Side-chain recognition between a minibinder and a DUF3887 protein

A phenylalanine with its backbone open to hydrogen bonding marked the binding site on the target, a bacterial DUF3887 domain-containing protein. It belonged to a strand that ran beside a group of helices, and a 65-residue minibinder addressed both features. All structures and effects on binding described here were computed predictions, and none was measured.

Target sequence: MRIKGMIVIGFLLMSASVCQAQDQPPRAMAENFFRMLQAGKVSQAYDQLFVGSSIPQVKPQEAEMVKRQTESGLSLYGKILGFELVREEKFGTSVVRLVYVLKSEKNPTVWELYFYKPKANWFLARFFFNDQFQLLEAKQ

Starting binder sequence: MTEEEAKEAVRRQIPKFRDPDYRIEVEPAPDDAYYAFIFDKDGEFKIYFYVSKDGQLGLTASLDD

Co-folded model of the target and the binder:
């Protein structure tokens, strides 16, 4: 009896998670962020939202404060039930403003995100949220 | 509004922060308002609020480069 040679199948480890958000349109990036907040993954949600942004390098302490503010502040309003796009504004081809309502059990929060595309990829340029409704109104 | 009035606005409206183990520090904000920062007994930052001149609390945050 002859035993044939054994074929070794190599296992390739891939770090696909590192690059997932870079080519997505702004709505997909924002909604992934809110889904991760709803899943309780606040720090990871911000890490993905910041991909391509200089914010965490330029303002590292403020970025950490925003993560803690989100964890503590949203817990005051109970479980996140969902989110809704309220407004999308396009400024030429390189800037998009998104306004979302994040729906929690006790109170909504309103989120404003600006995305910028200087070249091929979108990244977060500005972000703001509060529990007020002024952001739902059109800018004058 | 005074600094002490801003701290009392937080305590009055969020009973959790009446516990003396929490420390409230305030900073001036535009329009005679304040930012109120809450720290726990270990000195760790917990949350901050905008406190309007009328004593209304707002949850807020912003970030830009």
């Amino acid at each position: 009896m002859r035993i044939k040679g054994m074929i070794v199948i190599g296992f390739l480890l891939m770090s696909a998670s590192v690059c997932q958000a870079q080519d997505q349109p702004p709505r997909a990036m924002a909604e992934n962020f809110f889904r991760m907040l709803q899943a309780g993954k606040v720090s990871q949600a911000y890490d993905q939202l910041f991909v391509g942004s200089s914010i965490p390098q330029v303002k590292p302490q403020e970025a950490e404060m925003v993560k803690r503010q989100t964890e503590s502040g949203l817990s005051l309003y109970g479980k996140i039930l969902g989110f809704e796009l309220v407004r999308e504004e396009k400024f030429g081809t390189s800037v998009v403003r998104l306004v979302y309502v994040l729906k929690s059990e006790k109170n909504p929060t309103v989120w404003e995100l600006y995305f910028y595309k200087p070249k091929a990829n979108w990244f977060l340029a500005r972000f703001f949220f509060n529990d007020q409704f002024q952001l739902l109104e059109a800018k004058q | 509004m005074t600094e002490e009035e801003a701290k009392e606005a937080v305590r009055r409206q969020i009973p959790k922060f009446r516990d003396p183990d929490y420390r409230i520090e305030v900073e001036p904000a535009p329009d005679d308002a304040y930012y109120a920062f809450i720290f726990d007994k270990d000195g760790e930052f917990k949350i901050y609020f905008y406190v309007s001149k009328d004593g209304q609390l707002g949850l807020t945050a912003s970030l830009d480069d």

The phenylalanine was target Phe129. The binder's tail, from residue 59 onward, paired through its backbone with target Asp131, Phe129 and Phe127, while binder residues 45 to 49 lay against the target helix running from Met65 to Leu76. Each trial made one or two substitutions in the parent sequence, meaning the best binder found up to that point.

In the Phe45Gln + Leu59Val variant, predicted binding was weaker than in the parent sequence. Binder Phe45 had rested against target Met65 and Arg68, and binder Leu59 against target Gly73, Tyr77, Phe129 and Asp131. The variant could not be placed reliably. Both substitutions reduced nonpolar surface, and either may have been responsible.

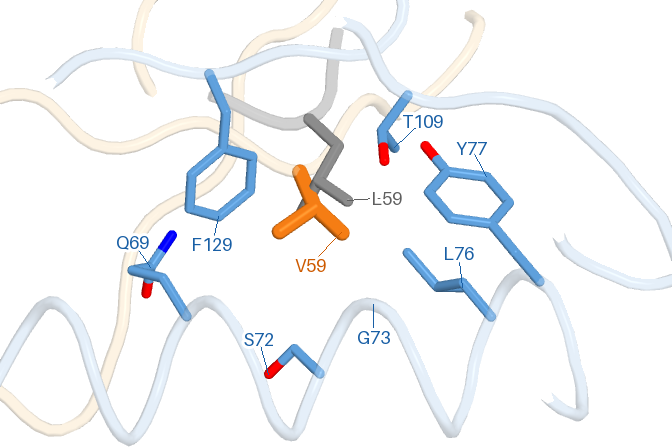
Leu59Val near target Gly73, Tyr77 and Phe129, with the old side chain gray, the new one orange and target residues blue. Each close-up shows one of several predicted models, with close polar atoms joined by dashes; the text goes by what most predictions agree on, which may be fewer bonds.

Leu59Lys + Ala61Leu appeared to leave predicted affinity far lower. No dependable binding geometry emerged. Lysine brought a charge to the largely nonpolar surroundings of binder Leu59, while leucine added bulk where binder Ala61 had fitted closely against target Phe129. Buried charge and crowding were both plausible causes.

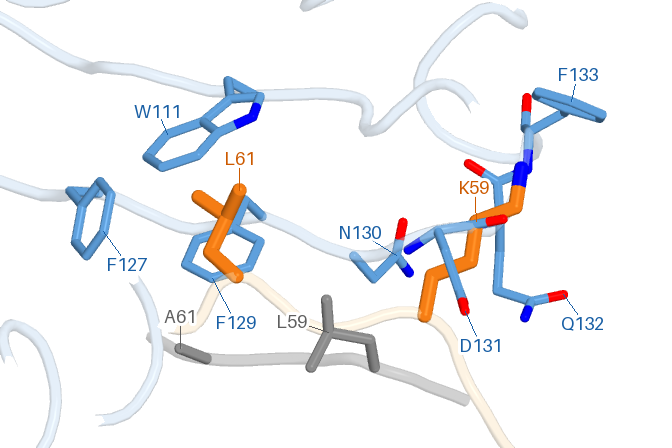
Leu59Lys + Ala61Leu, laid onto the earlier design's pose, near target Phe127, Phe129 and Asp131.

The Ile47Tyr + Tyr48Ser mutant was expected to bind less avidly than the parent sequence. Binder Ile47 had touched target Ser72 and Leu76, and binder Tyr48 had met target Gln69 with both its side chain and a backbone hydrogen bond. The variant's position was uncertain, perhaps because one side chain outgrew its space or the other left a gap.

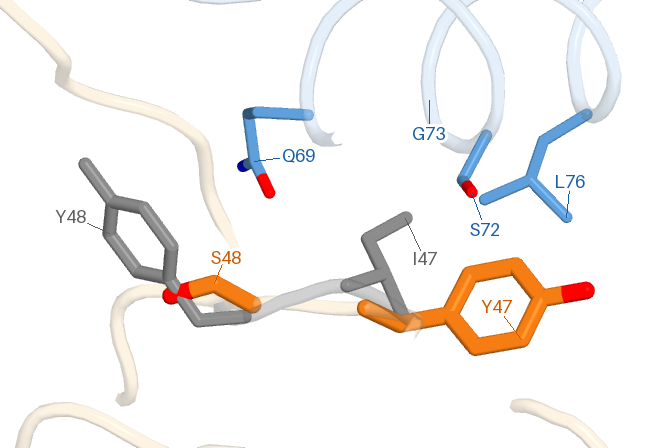
Ile47Tyr + Tyr48Ser, laid onto the earlier design's pose, near target Gln69, Ser72 and Leu76.

With Phe45Tyr + Leu57His, the modelled binder gripped the target less well. Tyrosine added a hydroxyl to the ring beside target Met65 and Arg68, and histidine replaced a strand residue that had only grazed target Asp131 and Gln132. No trustworthy complex was obtained, and the old contacts offered little explanation.

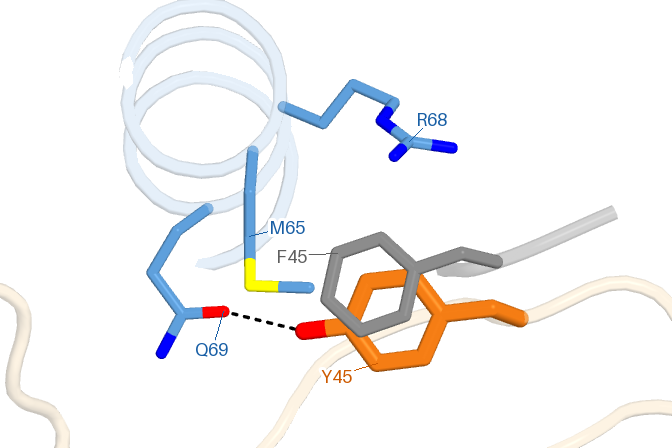
Phe45Tyr beside target Met65, Arg68 and Gln69.

For Ile47Val + Phe49Tyr, the computed verdict was strongly detrimental. Both original side chains had leaned on target Leu76, and the variant found no settled placement. Valine removed a carbon and tyrosine added a polar group, so either could have spoiled a close hydrophobic fit. The starting binder remained the parent sequence.

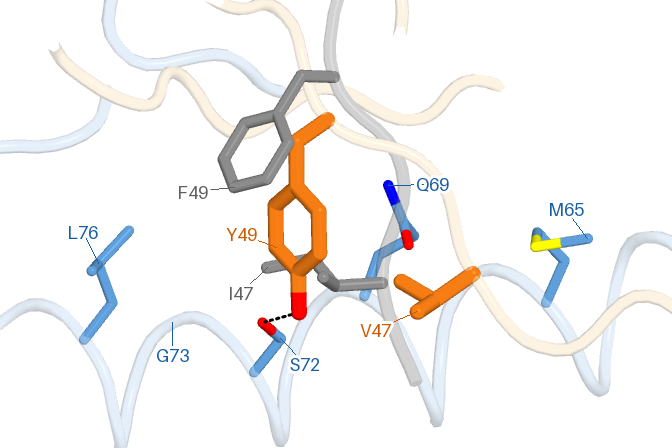
Ile47Val + Phe49Tyr near target Ser72, Gly73 and Leu76.

In the Lys46Val variant, predicted binding was stronger than in the parent sequence. The backbone hydrogen bond from this strand position to target Ser72 persisted, and binder Ile14 came into contact with target Leu76. Valine itself gained no contact, so the benefit may have come from removing a flexible, positive side chain near target Arg68. The substitution was carried forward.

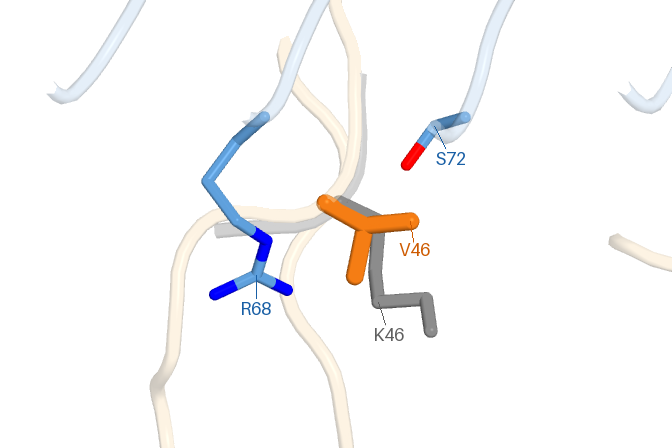
Lys46Val near target Arg68 and Ser72.

Gly58Ala + Asp65Asn seemed to leave computed affinity higher. Binder Ala58 rested on target Gln132, which glycine had scarcely reached. Binder Asn65 kept the hydrogen bond to target Ser54, added contacts with target Ile55 and Ala125, and paired with the Ala125 backbone. These gains apparently outweighed the loss of contacts from binder Ile14 to target Leu76 and binder Thr60 to target Asn130. Both substitutions were kept, their separate shares unknown.

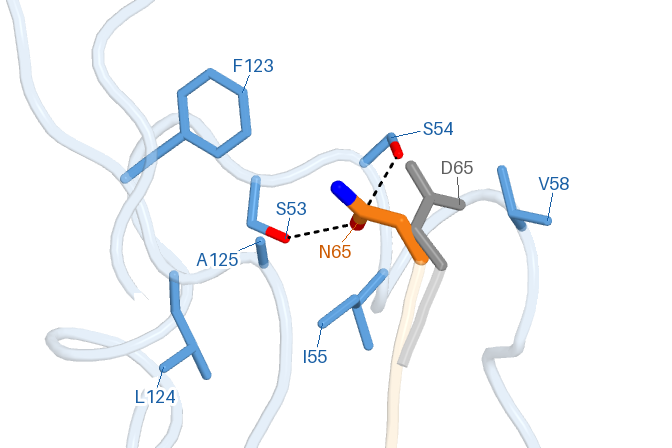
Asp65Asn near target Ser54, Ile55 and Ala125.

The Ala61Gly + Ser62Gly mutant was predicted to bind more avidly than the parent sequence. Binder residue 61 kept its backbone bond to target Phe129, but side-chain contacts with target Phe129 and Phe128 disappeared. Binder Ile14 regained target Leu76, while binder Leu63 left target Phe50. The contacts did not explain the gain, although glycine's conformational freedom may have eased the tail into place. Both glycines entered the parent sequence.

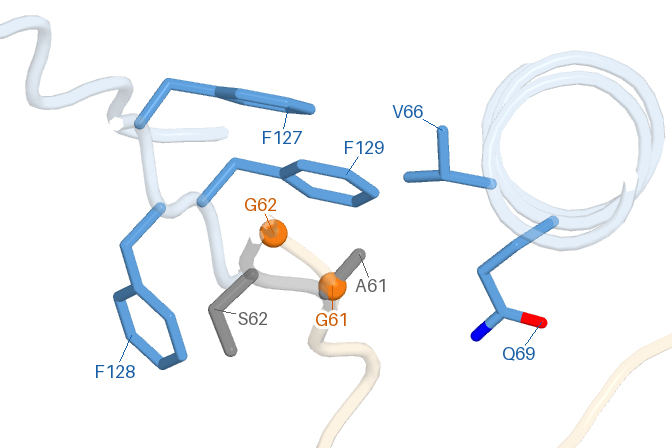
Ala61Gly + Ser62Gly near target Val66, Phe128 and Phe129.

With Leu57Ser + Asn65Trp, the modelled grip on the target was much worse. Binder residue 57 still only brushed target Gln132. Binder Trp65 lay against target Ile55 but lacked asparagine's backbone bond to target Ala125. Binder Leu63 recovered target Phe50, and binder Ile14 lost target Leu76. The large ring may have displaced the end of the tail, or serine may have weakened the binder's own strand.

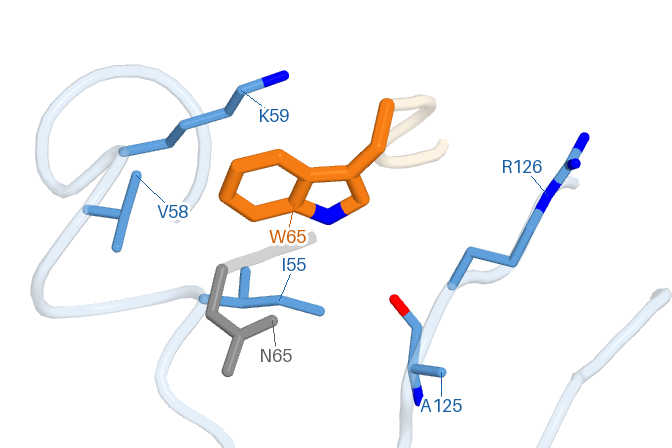
Asn65Trp, with the old binder laid onto the new pose, near target Ile55, Ala125 and Arg126.

The computed verdict on Ile47His was strongly detrimental. Isoleucine had sat against target Ser72, and with histidine the binder could no longer be located with confidence. Because this substitution came alone, it identified position 47 as sensitive. A flat, polar ring was probably a poor match for space filled by an aliphatic side chain.

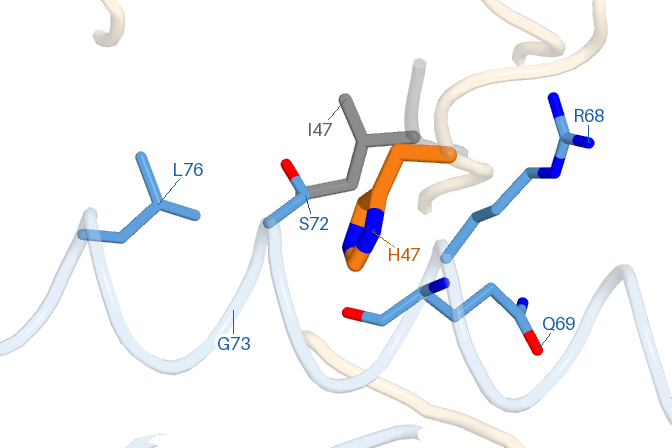
Ile47His near target Gln69, Ser72 and Leu76.

In the Val46Ala + Thr60Gln variant, predicted binding was about as strong as in the parent sequence. Binder Ala46 preserved the backbone bond to target Ser72, suggesting that valine was not uniquely suited there. Binder Gln60 kept the backbone bond to target Gln69 and traded threonine's hydrogen bond to the target Phe129 backbone for contacts with target Phe128 and Asn130. Neither substitution was retained.

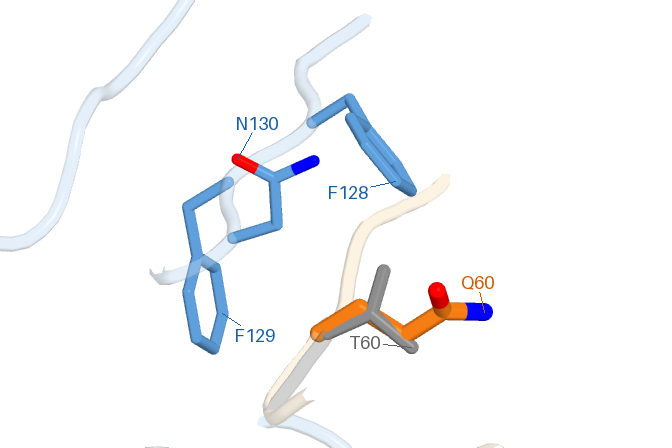
Thr60Gln near target Phe128, Phe129 and Asn130.

Ile47Leu + Leu59Ile appeared to leave predicted affinity where it was. Binder Leu47 still met target Ser72. Binder Ile59 kept target Gly73 and Tyr77 and the hydrogen bonds to Asp131, although its side chain no longer lay against Phe129 or Asp131. Size and hydrophobicity evidently mattered more than branching at these positions. The parent sequence was unchanged.

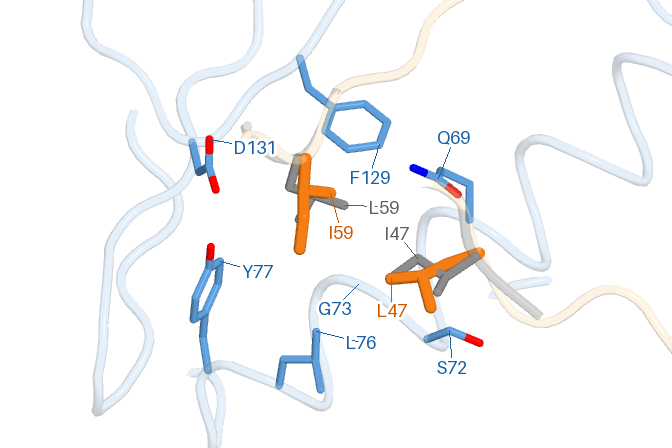
Ile47Leu + Leu59Ile near target Ser72, Gly73, Tyr77 and Phe129.

The Ile47Glu + Gly61Tyr mutant was expected to bind far less avidly than the parent sequence. Glutamate put a charge in place of the hydrocarbon beside target Ser72, and tyrosine put a large ring where the binder's backbone paired with target Phe129. No credible arrangement resulted, and either substitution could have accounted for that.

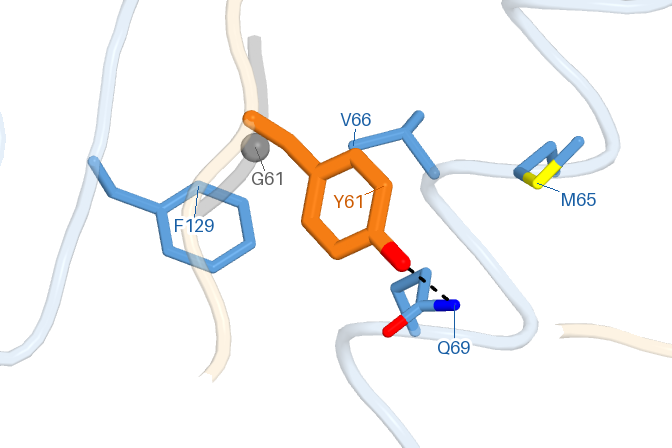
Gly61Tyr near target Met65, Val66, Gln69 and Phe129.

With Ile47Thr, the modelled binder held the target much less well. Threonine gave up the contact with target Ser72 and only skimmed Gln69 and Gly73. Its neighbors loosened too: binder Val46 lost its bond to target Ser72, and binder Phe37 and Tyr48 parted from target Met65. Since threonine is branched like isoleucine but smaller and polar, nonpolar bulk here seemed to seat the whole strand.

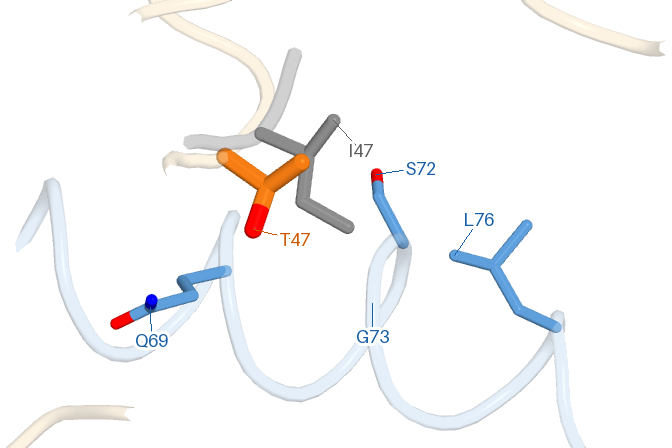
Ile47Thr near target Gln69, Ser72, Gly73 and Leu76.

For Ile47Ser + Tyr48Ser, the prediction was strongly unfavorable. The serines removed most of the surface that had covered target Ser72, Met65 and Gln69, and the complex was left ill-defined. Serine could in principle still make the backbone bond to target Gln69, but such bonds probably needed side-chain packing to hold them in register.

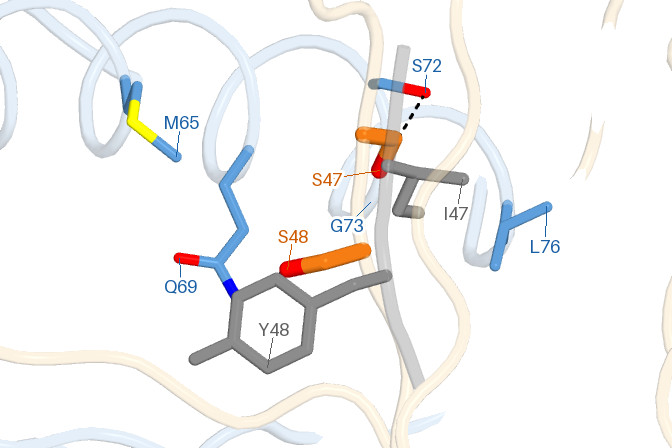
Ile47Ser + Tyr48Ser near target Met65, Gln69 and Ser72.

In the Phe49Met + Leu63Trp variant, computed binding was weaker than in the parent sequence. Binder Met49 did not maintain phenylalanine's contact with target Leu76. Binder Trp63 kept target Ile55 and Phe127 but lost Glu62, Ala63 and Val66, as though too large for the recess. Next to it, binder Asp64 gained target Phe128 but lost its interactions with target Lys59 and Arg126. Either site could have caused the decline.

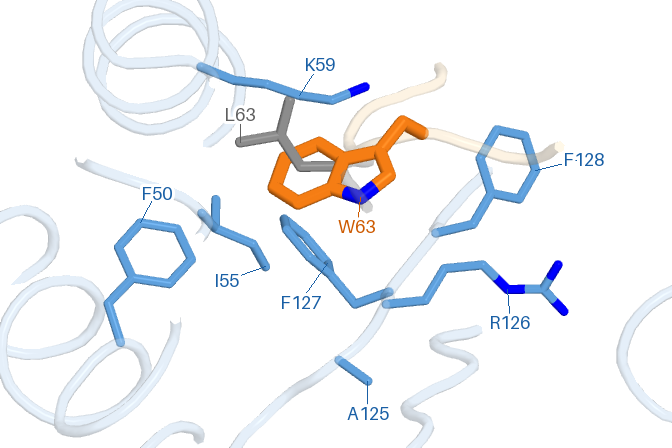
Leu63Trp near target Ile55, Lys59, Arg126 and Phe127.

Ala58Val + Gly61Ala seemed to leave predicted affinity essentially unchanged. Binder Val58 touched target Gln132 as alanine had. Binder Ala61 kept the backbone bond to target Phe129 and added contacts with Phe129 and Gln69, without net benefit. Position 61 thus appeared to accept a methyl group, whereas leucine and tyrosine had occurred only in much poorer pairs. Neither substitution was carried forward.

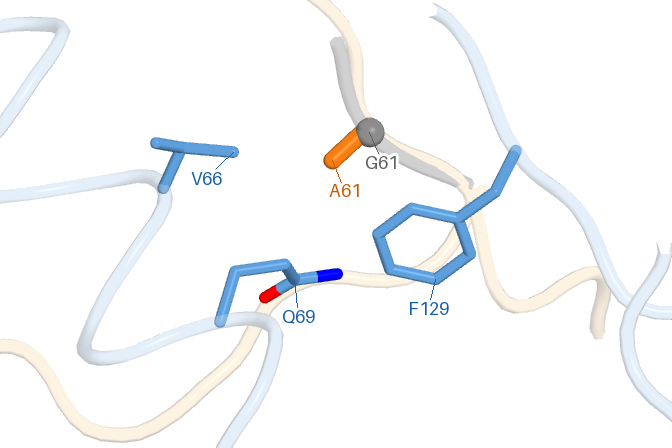
Gly61Ala near target Val66, Gln69 and Phe129.

The Leu59Pro + Asp64Phe mutant was predicted to bind far less avidly than the parent sequence. Its placement was unresolved. Proline lacks an amide hydrogen and could have broken the backbone pairing with target Asp131, besides shortening the side chain beside target Tyr77. Phenylalanine removed the charge that had formed a salt bridge with target Lys59. The two effects could not be separated.

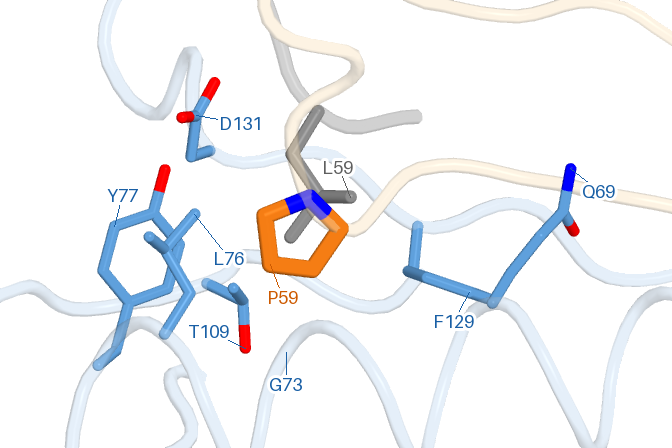
Leu59Pro near target Gly73, Tyr77, Phe129 and Asp131.

With Thr60Pro + Leu63Ile, the modelled binder gripped the target better. Binder Pro60 kept the backbone bond to target Gln69 but lost threonine's bond to target Phe129, and binder Ile63 reproduced leucine's contacts. Binder Asp64 moved its salt bridge from target Lys59 to Arg126 and touched Phe128, while binder Asn65 exchanged its bond to target Ala125 for contact with Ile55. Proline and isoleucine both restrict the backbone and may have stiffened the tail in a suitable shape. Both were kept.

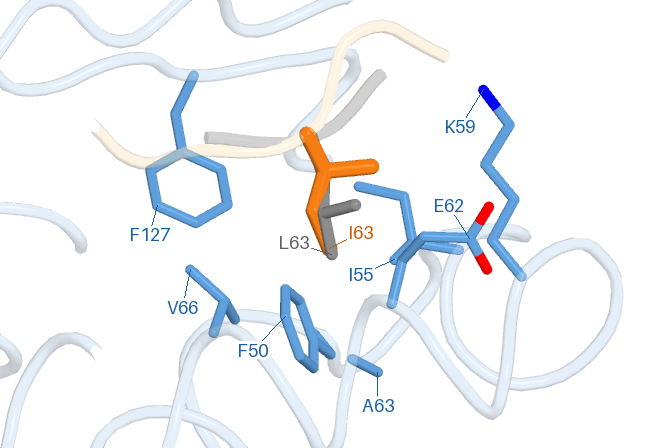
Leu63Ile near target Ile55, Glu62, Ala63, Val66 and Phe127.

This variant was the best overall, with a confidently modelled interface and predicted binding far better than at the start. It carried Lys46Val + Gly58Ala + Thr60Pro + Ala61Gly + Ser62Gly + Leu63Ile + Asp65Asn.

Final binder sequence: MTEEEAKEAVRRQIPKFRDPDYRIEVEPAPDDAYYAFIFDKDGEFVIYFYVSKDGQLALPGGIDN

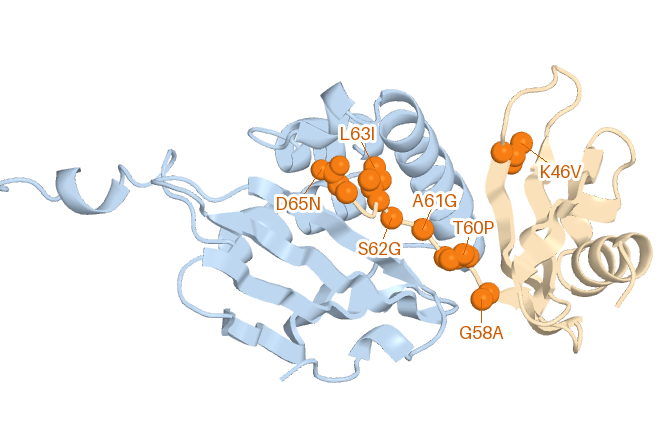
The whole final complex, with the target pale blue, the binder pale orange and side chains that differ from the start as orange spheres.

Against the target's helix, the predictions favored isoleucine or leucine at binder position 47, beside target Ser72. This was the clearest requirement, since histidine and threonine each caused a large predicted loss alone. The best designs also kept binder Phe45, Tyr48 and Phe49 over target Met65, Gln69 and Leu76, although these were only ever changed in pairs. At binder position 46, a small uncharged residue was preferred to lysine.

Along the target's strand, the predictions favored a tail whose backbone paired with Asp131, Phe129 and Phe127. Leucine or isoleucine suited binder positions 59 and 63, and glycine or alanine suited position 61. The best tail also had Ala58, Pro60, Gly62, an Asp64 near target Lys59 and Arg126, and Asn65 beside target Ser54. The predictions argued for avoiding polar residues at binder position 47 and, less certainly, shorter or charged residues or proline at 59 and bulky side chains at 61, 63 and 65.